Designing a nanobody against a protease inhibitor I9 domain

Our starting design is a 125-residue nanobody that sits against the helices and strands of the inhibitor I9 domain of subtilisin-like serine protease EN45_076310, from Penicillium chrysogenum. The structures here are computer models, and every effect on binding is predicted from them rather than measured. Numbering runs sequentially along each chain, not by an antibody scheme.

Target: SYIVVMNDGVSTAQFETHRNWAANVHARTRSLKGGESGPGKHFDINGMKGYSASFDDRTVKDIASDPTVKYVEPDMVVN

Starting binder: QVQLVESGGGSVQAGGSLRLSCAASGRTSSIYSMAWFRQAPGKERENVAVIFFLTDSTYYAESVKGRFTISRDNAKNTVYLQMNSLKPEDTAVYYCAAKGGLSRRGNTIQMDLYWGQGTQVTVSS

In silico complex, binder last:
């Protein structure tokens, strides 16, 4: 899975719009992935907005190309 | 490496329409998406609409949904913003943006974001 981090200054409304779009993109490709969920939990920590998600590599590139996204990185489970 | 030139801005009365254009030049084969942003005086720049080149998927800010349409001319590396039913609150400098140039630093995926100089849209009541 991945963590998606939004650009600085992205509003709550813009963040919601992106997450809704990302969920729709994931839903349209889910038959190719075999059922993993898309956008999961989101955070807003002192203005840094982001969310975790399960996407395939092609979907991740689409997500990263969103102009409101700062970067995408693997969501690593820490024991 | 990517240059963006906006046109089509101007003044219009509320309820009117304008069509903005953004032409991309340079290393355009690396562009994955293009978008329109706007910035009213004293406000942060906000995303208005995005078009994704691989899927032709689009999305819009809630405040413009149903009134604005983003589209592109595949042959010309040009995107358009058709703005209908304009309101005074749509008054802003509108910026074209393009995103591309995939890079990886370690496991992080990042693309470059390019900006045009902007075009003024003024909607009077």
């Amino acid at each position: 899975s991945y963590i998606v981090v939004m650009n600085d200054g992205v509003s709550t409304a813009q963040f919601e719009t992106h997450r809704n779009w990302a969920a729709n993109v994931h839903a349209r490709t889910r038959s190719l992935k075999g059922g993993e969920s898309g956008p999961g939990k989101h955070f807003d920590i002192n203005g840094m907005k982001g969310y975790s998600a399960s996407f395939d590599d092609r979907t991740v590139k689409d997500i990263a190309s969103d102009p409101t996204v700062k970067y995408v990185e693997p969501d690593m489970v820490v024991n | 490496q990517v240059q963006l030139v906006e046109s089509g801005g101007g003044s219009v009365q509320a309820g009117g329409s304008l069509r903005l254009s953004c032409a991309a030049s340079g290393r355009t084969s690396s562009i994955y998406s293009m978008a329109w942003f706007r910035q009213a005086p004293g406000k942060e720049r906000e995303n208005v609409a995005v078009i994704f080149f691989l899927t032709d998927s689009t999305y819009y800010a809630e405040s413009v949904k149903g009134r604005f349409t983003i589209s592109r001319d595949n042959a010309k590396n040009t995107v358009y913003l058709q703005m209908n039913s304009l309101k005074p609150e749509d008054t802003a400098v509108y910026y074209c943006a393009a995103k591309g140039g995939l890079s990886r630093r370690g496991n992080t995926i990042q693309m470059d974001l390019y900006w045009g100089q902007g075009t003024q849209v003024t909607v009077s009541s």

The binder's CDR2 loop lies on the target's Thr17, Trp21 and Asp66, CDR1 touches Ser65, and the framework meets Pro67 and Thr68. CDR3 stretches from the target's Ala64 to Pro74, with the binder's Ile109 pairing backbone to backbone with Val72.

Mutations are always in the binder. We compare each design with the baseline, the best design so far.

Problem. The binder's Leu113, in CDR3, packs on the target's Pro67. Does mutating leucine 113 to phenylalanine reduce predicted affinity?

Solution. Yes, affinity seems to decrease. The ring still meets Pro67, but in distant CDR2 the binder's Ser57 and Tyr59 lose hydrogen bonds while Leu54 and Thr55 gain contacts. The extra bulk may shift the binder's seating. We keep leucine.

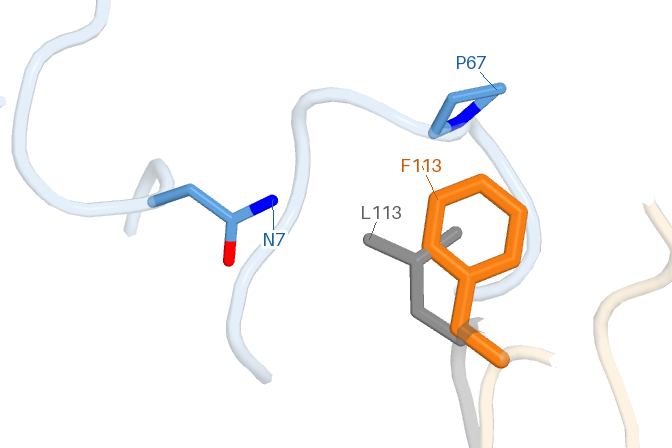
Leucine 113 to phenylalanine near the target's Asn7 and Pro67, with the old side chain gray, the new one orange and target residues blue. Here and below, any dashes link polar atoms that lie close in one sampled model; the text counts only contacts that most of the models share.

Problem. The binder's Asp56, in CDR2, has no stable partner on the target. Could aspartate 56 to proline give a tighter predicted hold?

Solution. Yes, the modelled hold is tighter. Pro56 accepts a backbone hydrogen bond from the target's Arg28, and its neighbours Leu54 and Thr55 gain contacts with the target's Asp62 and Val25. Proline probably stiffens the loop in a useful shape. This becomes the baseline.

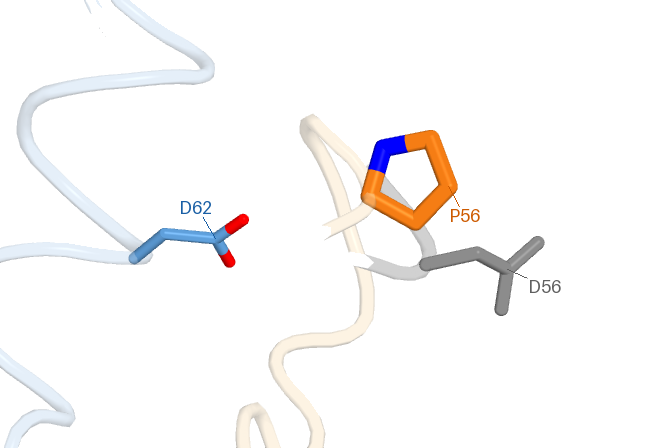
Aspartate 56 to proline near the target's Asp62, with the old binder laid onto the new pose.

Problem. The binder's Thr55 packs on the target's Val25, Thr29 and Thr59 and hydrogen-bonds to Asp62. In CDR3, Lys99 bonds to the target's backbone at Ala64, Asp66 and Val69. Is predicted binding preserved, improved or reduced by threonine 55 to tyrosine with lysine 99 to serine?

Solution. Greatly reduced, and no reliable pose emerges. Tyrosine may be too large and serine too short, but we cannot separate their effects. The baseline stands.

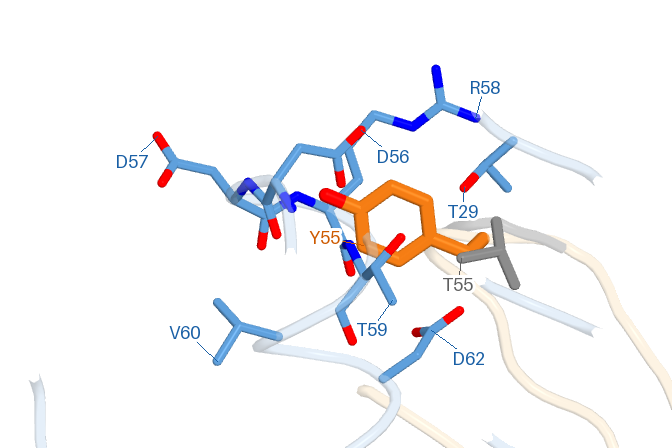
Threonine 55 to tyrosine near the target's Thr29, Thr59 and Asp62, with the variant laid onto the earlier design's pose.

Problem. The binder's Phe52, in CDR2, packs on the target's Trp21, Asp62 and Asp66, and Thr55 bonds to Asp62. Up, down or flat: where does predicted binding go after phenylalanine 52 to asparagine and threonine 55 to serine?

Solution. Far down, with no trustworthy placement of the binder. Both mutations remove nonpolar surface, which probably weakens CDR2's packing. We keep neither.

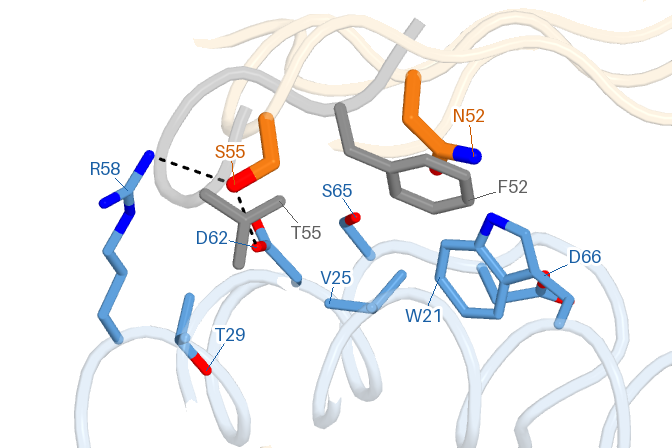
Phenylalanine 52 to asparagine and threonine 55 to serine near the target's Trp21, Val25 and Asp62.

Problem. The binder's Tyr32, in CDR1, rests on the target's Lys61, while Ser57 grazes Trp21, Val25 and Arg28. How do tyrosine 32 to valine and serine 57 to lysine affect the computed favourability of binding?

Solution. It falls sharply, and the pose is uncertain. Valine may not reach the target's Lys61, or the new lysine may repel Arg28. Both are dropped.

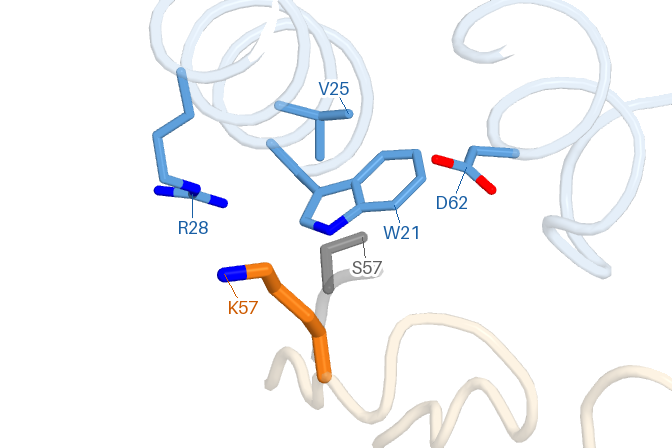
Serine 57 to lysine near the target's Trp21, Val25 and Arg28.

Problem. Consider again the binder's Phe52, lying on the target's Trp21, Asp62 and Asp66. With phenylalanine 52 to asparagine alone, is the design predicted to bind more tightly than the baseline?

Solution. No, much less tightly, and it finds no convincing pose. This mutation suffices for a large loss, probably because a small polar amide cannot replace a ring against tryptophan. Phenylalanine stays.

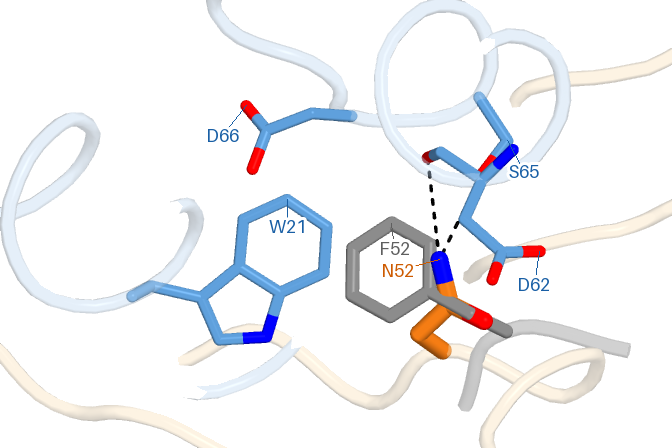
Phenylalanine 52 to asparagine near the target's Trp21, Asp62 and Asp66.

Problem. The binder's Ser33 bonds to the backbone of the target's Ser65, Phe52 covers Trp21, and Phe53 just brushes Asp62. Do serine 33 to aspartate, phenylalanine 52 to leucine and phenylalanine 53 to threonine together reduce predicted affinity?

Solution. Yes, affinity seems to drop steeply, with no dependable pose. A new negative charge near the target's aspartates could be responsible, as could the lost rings. The baseline is unchanged.

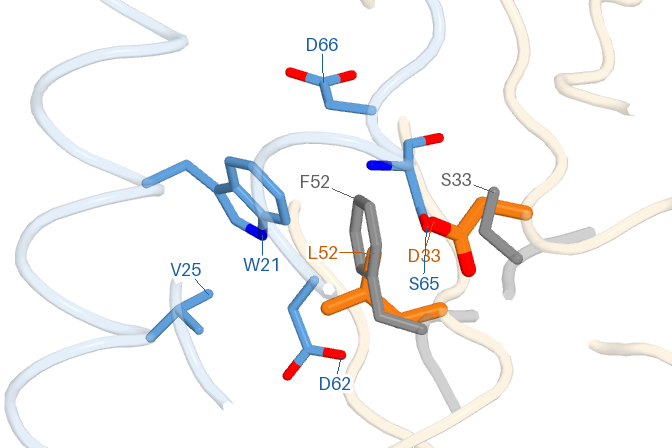
Serine 33 to aspartate and phenylalanine 52 to leucine near the target's Trp21, Ser65 and Asp66.

Problem. In CDR3, the binder's Asn107 lies on the target's Pro74 and Gln110 on Tyr71. Could asparagine 107 to glycine with glutamine 110 to arginine tighten the predicted hold?

Solution. Yes, the model gives a tighter hold. Gly107 only skims the target, and Arg110 still packs on Tyr71. The binder's Leu102 now meets the target's Lys61, and Arg104 forms a salt bridge with the target's Asp57, despite the like charge of Lys61 nearby. The loop may have resettled, though neither mutation can claim sole credit. We carry both forward.

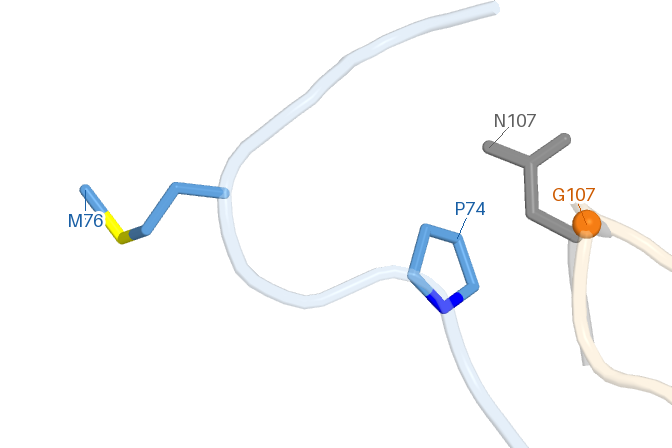
Asparagine 107 to glycine near the target's Pro74 and Met76.

Problem. The binder's Lys99 packs on the target's Ser65 and bonds to the backbone of Ala64, Asp66 and Val69. Is modelled binding preserved, improved or reduced by lysine 99 to asparagine?

Solution. Greatly reduced. Asn99 bonds only to the backbone of the target's Ser65, and the binder's Leu102 and Arg104 lose their contacts. Lysine's length and charged tip probably let it reach backbone carbonyls that shorter side chains cannot. We keep lysine.

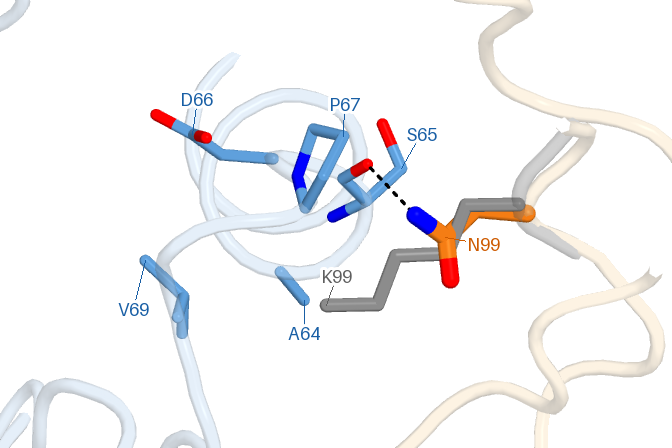
Lysine 99 to asparagine near the target's Ala64, Asp66 and Val69.

Problem. The binder's Phe52 covers the target's Trp21, Thr55 holds Val25, Arg28, Thr59 and Asp62, and Arg104 pairs with Asp57. Is predicted binding up, down or flat after phenylalanine 52 to asparagine, threonine 55 to serine and arginine 104 to threonine?

Solution. Far down. Asn52 retains only the target's Trp21, Ser55 only a hydrogen bond to Asp62, and the salt bridge disappears. Asn52 already caused a large predicted loss alone, so the others' share is unclear. None is kept.

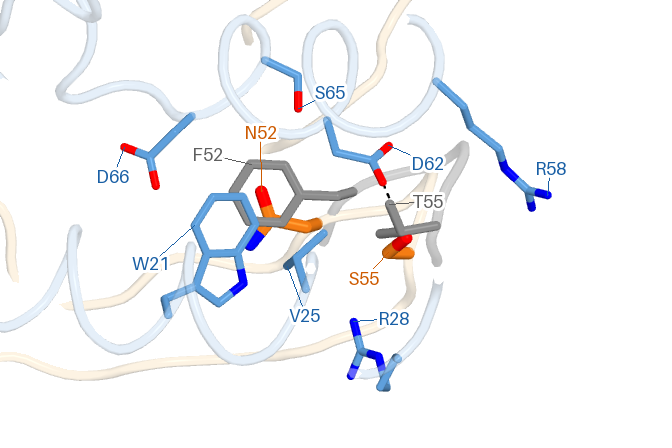
Phenylalanine 52 to asparagine and threonine 55 to serine near the target's Trp21, Arg28 and Asp62.

Problem. The binder's Pro56 bonds to the target's Arg28, Leu102 packs on Lys61, and Thr108 on Tyr71 and Glu73. What do proline 56 to glycine, leucine 102 to lysine and threonine 108 to serine do to the computed favourability of binding?

Solution. It drops substantially. Gly56 and Lys102 have no lasting contacts, and Ser108 keeps only the target's Tyr71. A floppier CDR2 and repulsion from the target's Lys61 are both plausible causes. The baseline holds.

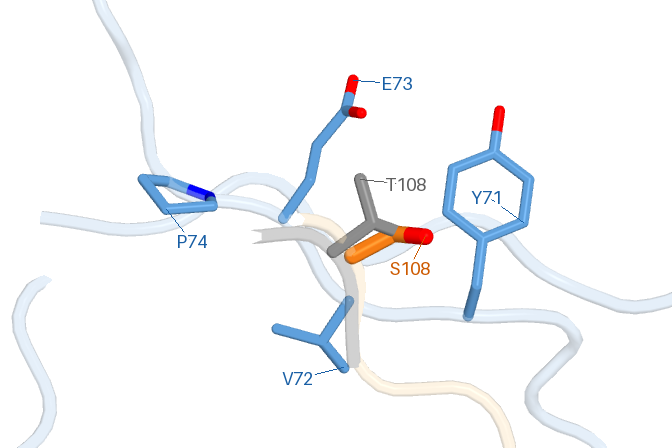
Threonine 108 to serine near the target's Tyr71 and Glu73.

Problem. The binder's Phe53 grazes the target's Asp62, Tyr59 packs on Trp21 and bonds to Asp66, and Ser103 has no regular partner. With phenylalanine 53 to tryptophan, tyrosine 59 to asparagine and serine 103 to arginine, is the design expected to bind more tightly than the baseline?

Solution. Yes, the prediction is tighter binding. Asn59 gives up the target's Asp66 but stays on Trp21 and bonds to the backbone of Thr17. Trp53 and Arg103 add no firm contacts, so the new bond is a plausible but unisolated cause. All three join the baseline.

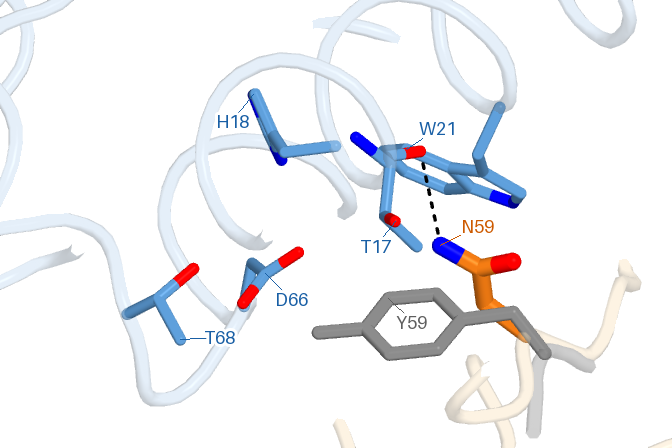
Tyrosine 59 to asparagine near the target's Thr17, Trp21 and Asp66.

Problem. The binder's Thr55 packs on the target's Val25 and Thr59 and bonds to Arg28 and Asp62. Does threonine 55 to valine reduce predicted affinity?

Solution. Yes, affinity seems to fall a long way. Val55 merely packs on the target's Asp62, its hydrogen bonds gone. Valine has nearly threonine's shape, so the missing hydroxyl is the likely cause. Threonine stays.

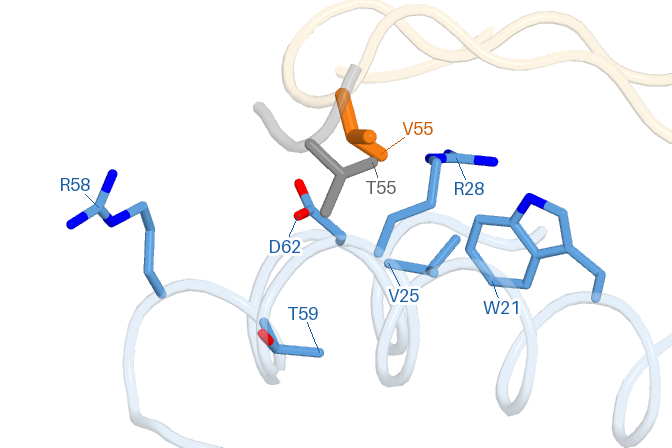
Threonine 55 to valine near the target's Val25, Arg28 and Asp62.

Problem. The binder's Leu54 packs on the target's Arg58, Lys61 and Asp62, and Ser57 bonds to Trp21. Could leucine 54 to lysine with serine 57 to tryptophan tighten the modelled hold?

Solution. No, the predicted hold is looser. Trp57 spreads over the target's Trp21, Val25, Arg28 and Asp62, but Lys54 loses touch and Thr55 lets go of Val25 and Arg28. The lysine may be repelled by positive neighbours, or the tryptophan may crowd the loop. We take neither.

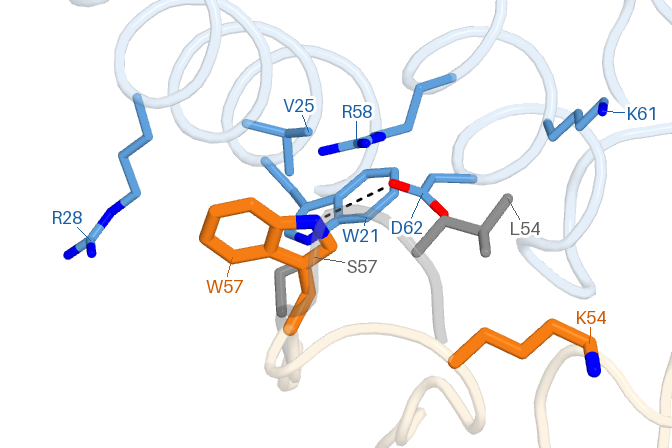
Leucine 54 to lysine and serine 57 to tryptophan near the target's Trp21, Arg58 and Lys61.

Problem. The binder's Phe52 spans the target's Trp21, Asp62 and Asp66. Is predicted binding preserved, improved or reduced by phenylalanine 52 to isoleucine?

Solution. Greatly reduced. Ile52 keeps the target's Trp21 and Asp62 but loses Asp66, and the binder's Tyr32 and Leu54 shed contacts too. Being nonpolar is apparently not enough, and the broad, flat ring probably matters. We keep phenylalanine.

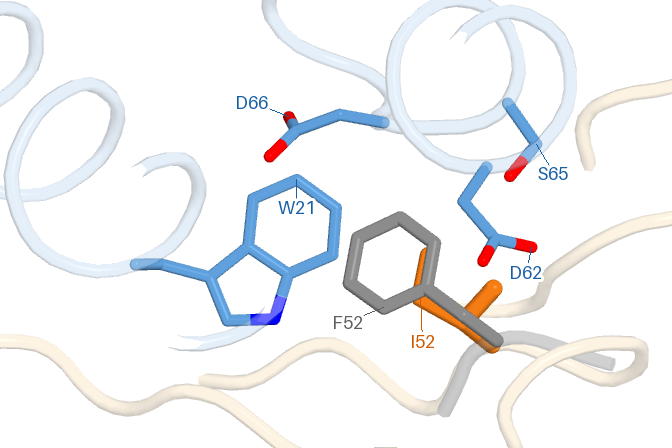
Phenylalanine 52 to isoleucine near the target's Trp21, Asp62 and Asp66.

Problem. The binder's Ser33 bonds to the target's backbone at Ser65, and Asn59 at Thr17. Does predicted binding go up, down or stay flat after serine 33 to arginine and asparagine 59 to isoleucine?

Solution. Far down, leaving no credible pose. Arginine may not fit where serine sat, and isoleucine's side chain cannot hydrogen-bond, so either could be responsible. Both are dropped.

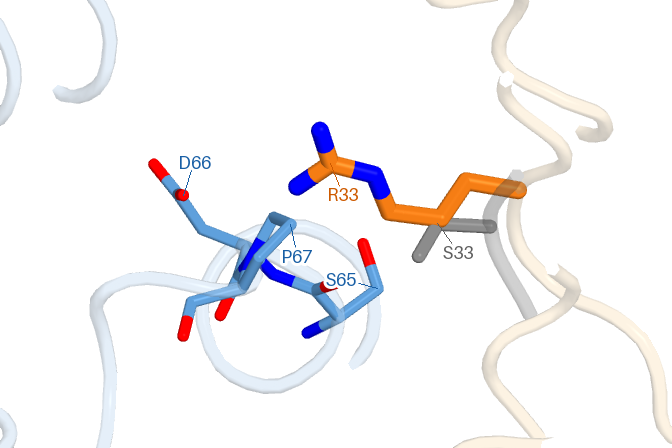
Serine 33 to arginine near the target's Ser65, Asp66 and Pro67.

The best design carries Trp53, Pro56, Asn59, Arg103, Gly107 and Arg110. It is predicted to bind far better than the start, with a confidently modelled interface.

Final binder: QVQLVESGGGSVQAGGSLRLSCAASGRTSSIYSMAWFRQAPGKERENVAVIFWLTPSTNYAESVKGRFTISRDNAKNTVYLQMNSLKPEDTAVYYCAAKGGLRRRGGTIRMDLYWGQGTQVTVSS

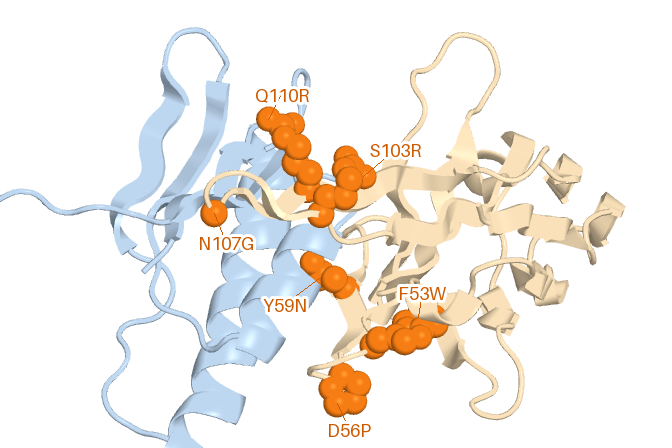
The final complex, with the target pale blue, the binder pale orange and side chains that differ from the start as orange spheres.

So what does this target want? The predictions most clearly favor the binder's aromatic Phe52 against the target's Trp21, hydroxyl-bearing Thr55 at Asp62, and long, positive Lys99 reaching the backbone from Ala64 to Val69. They also favor rigid Pro56 near the target's Arg28 and leucine rather than phenylalanine at binder position 113, against Pro67.

With less certainty, since these mutations came in groups, they favor small polar side chains at binder positions 33, 57 and 59, leucines at 54 and 102 beside the target's Lys61, and Arg104 facing the target's Asp57. Along the target's strand, the favored design keeps the backbone pairing at Val72 and combines Gly107 with Arg110.

The predictions argue against removing the ring at binder position 52, losing the hydroxyl at 55 or shortening 99, and more tentatively against placing lysines beside the target's Arg28, Arg58 and Lys61.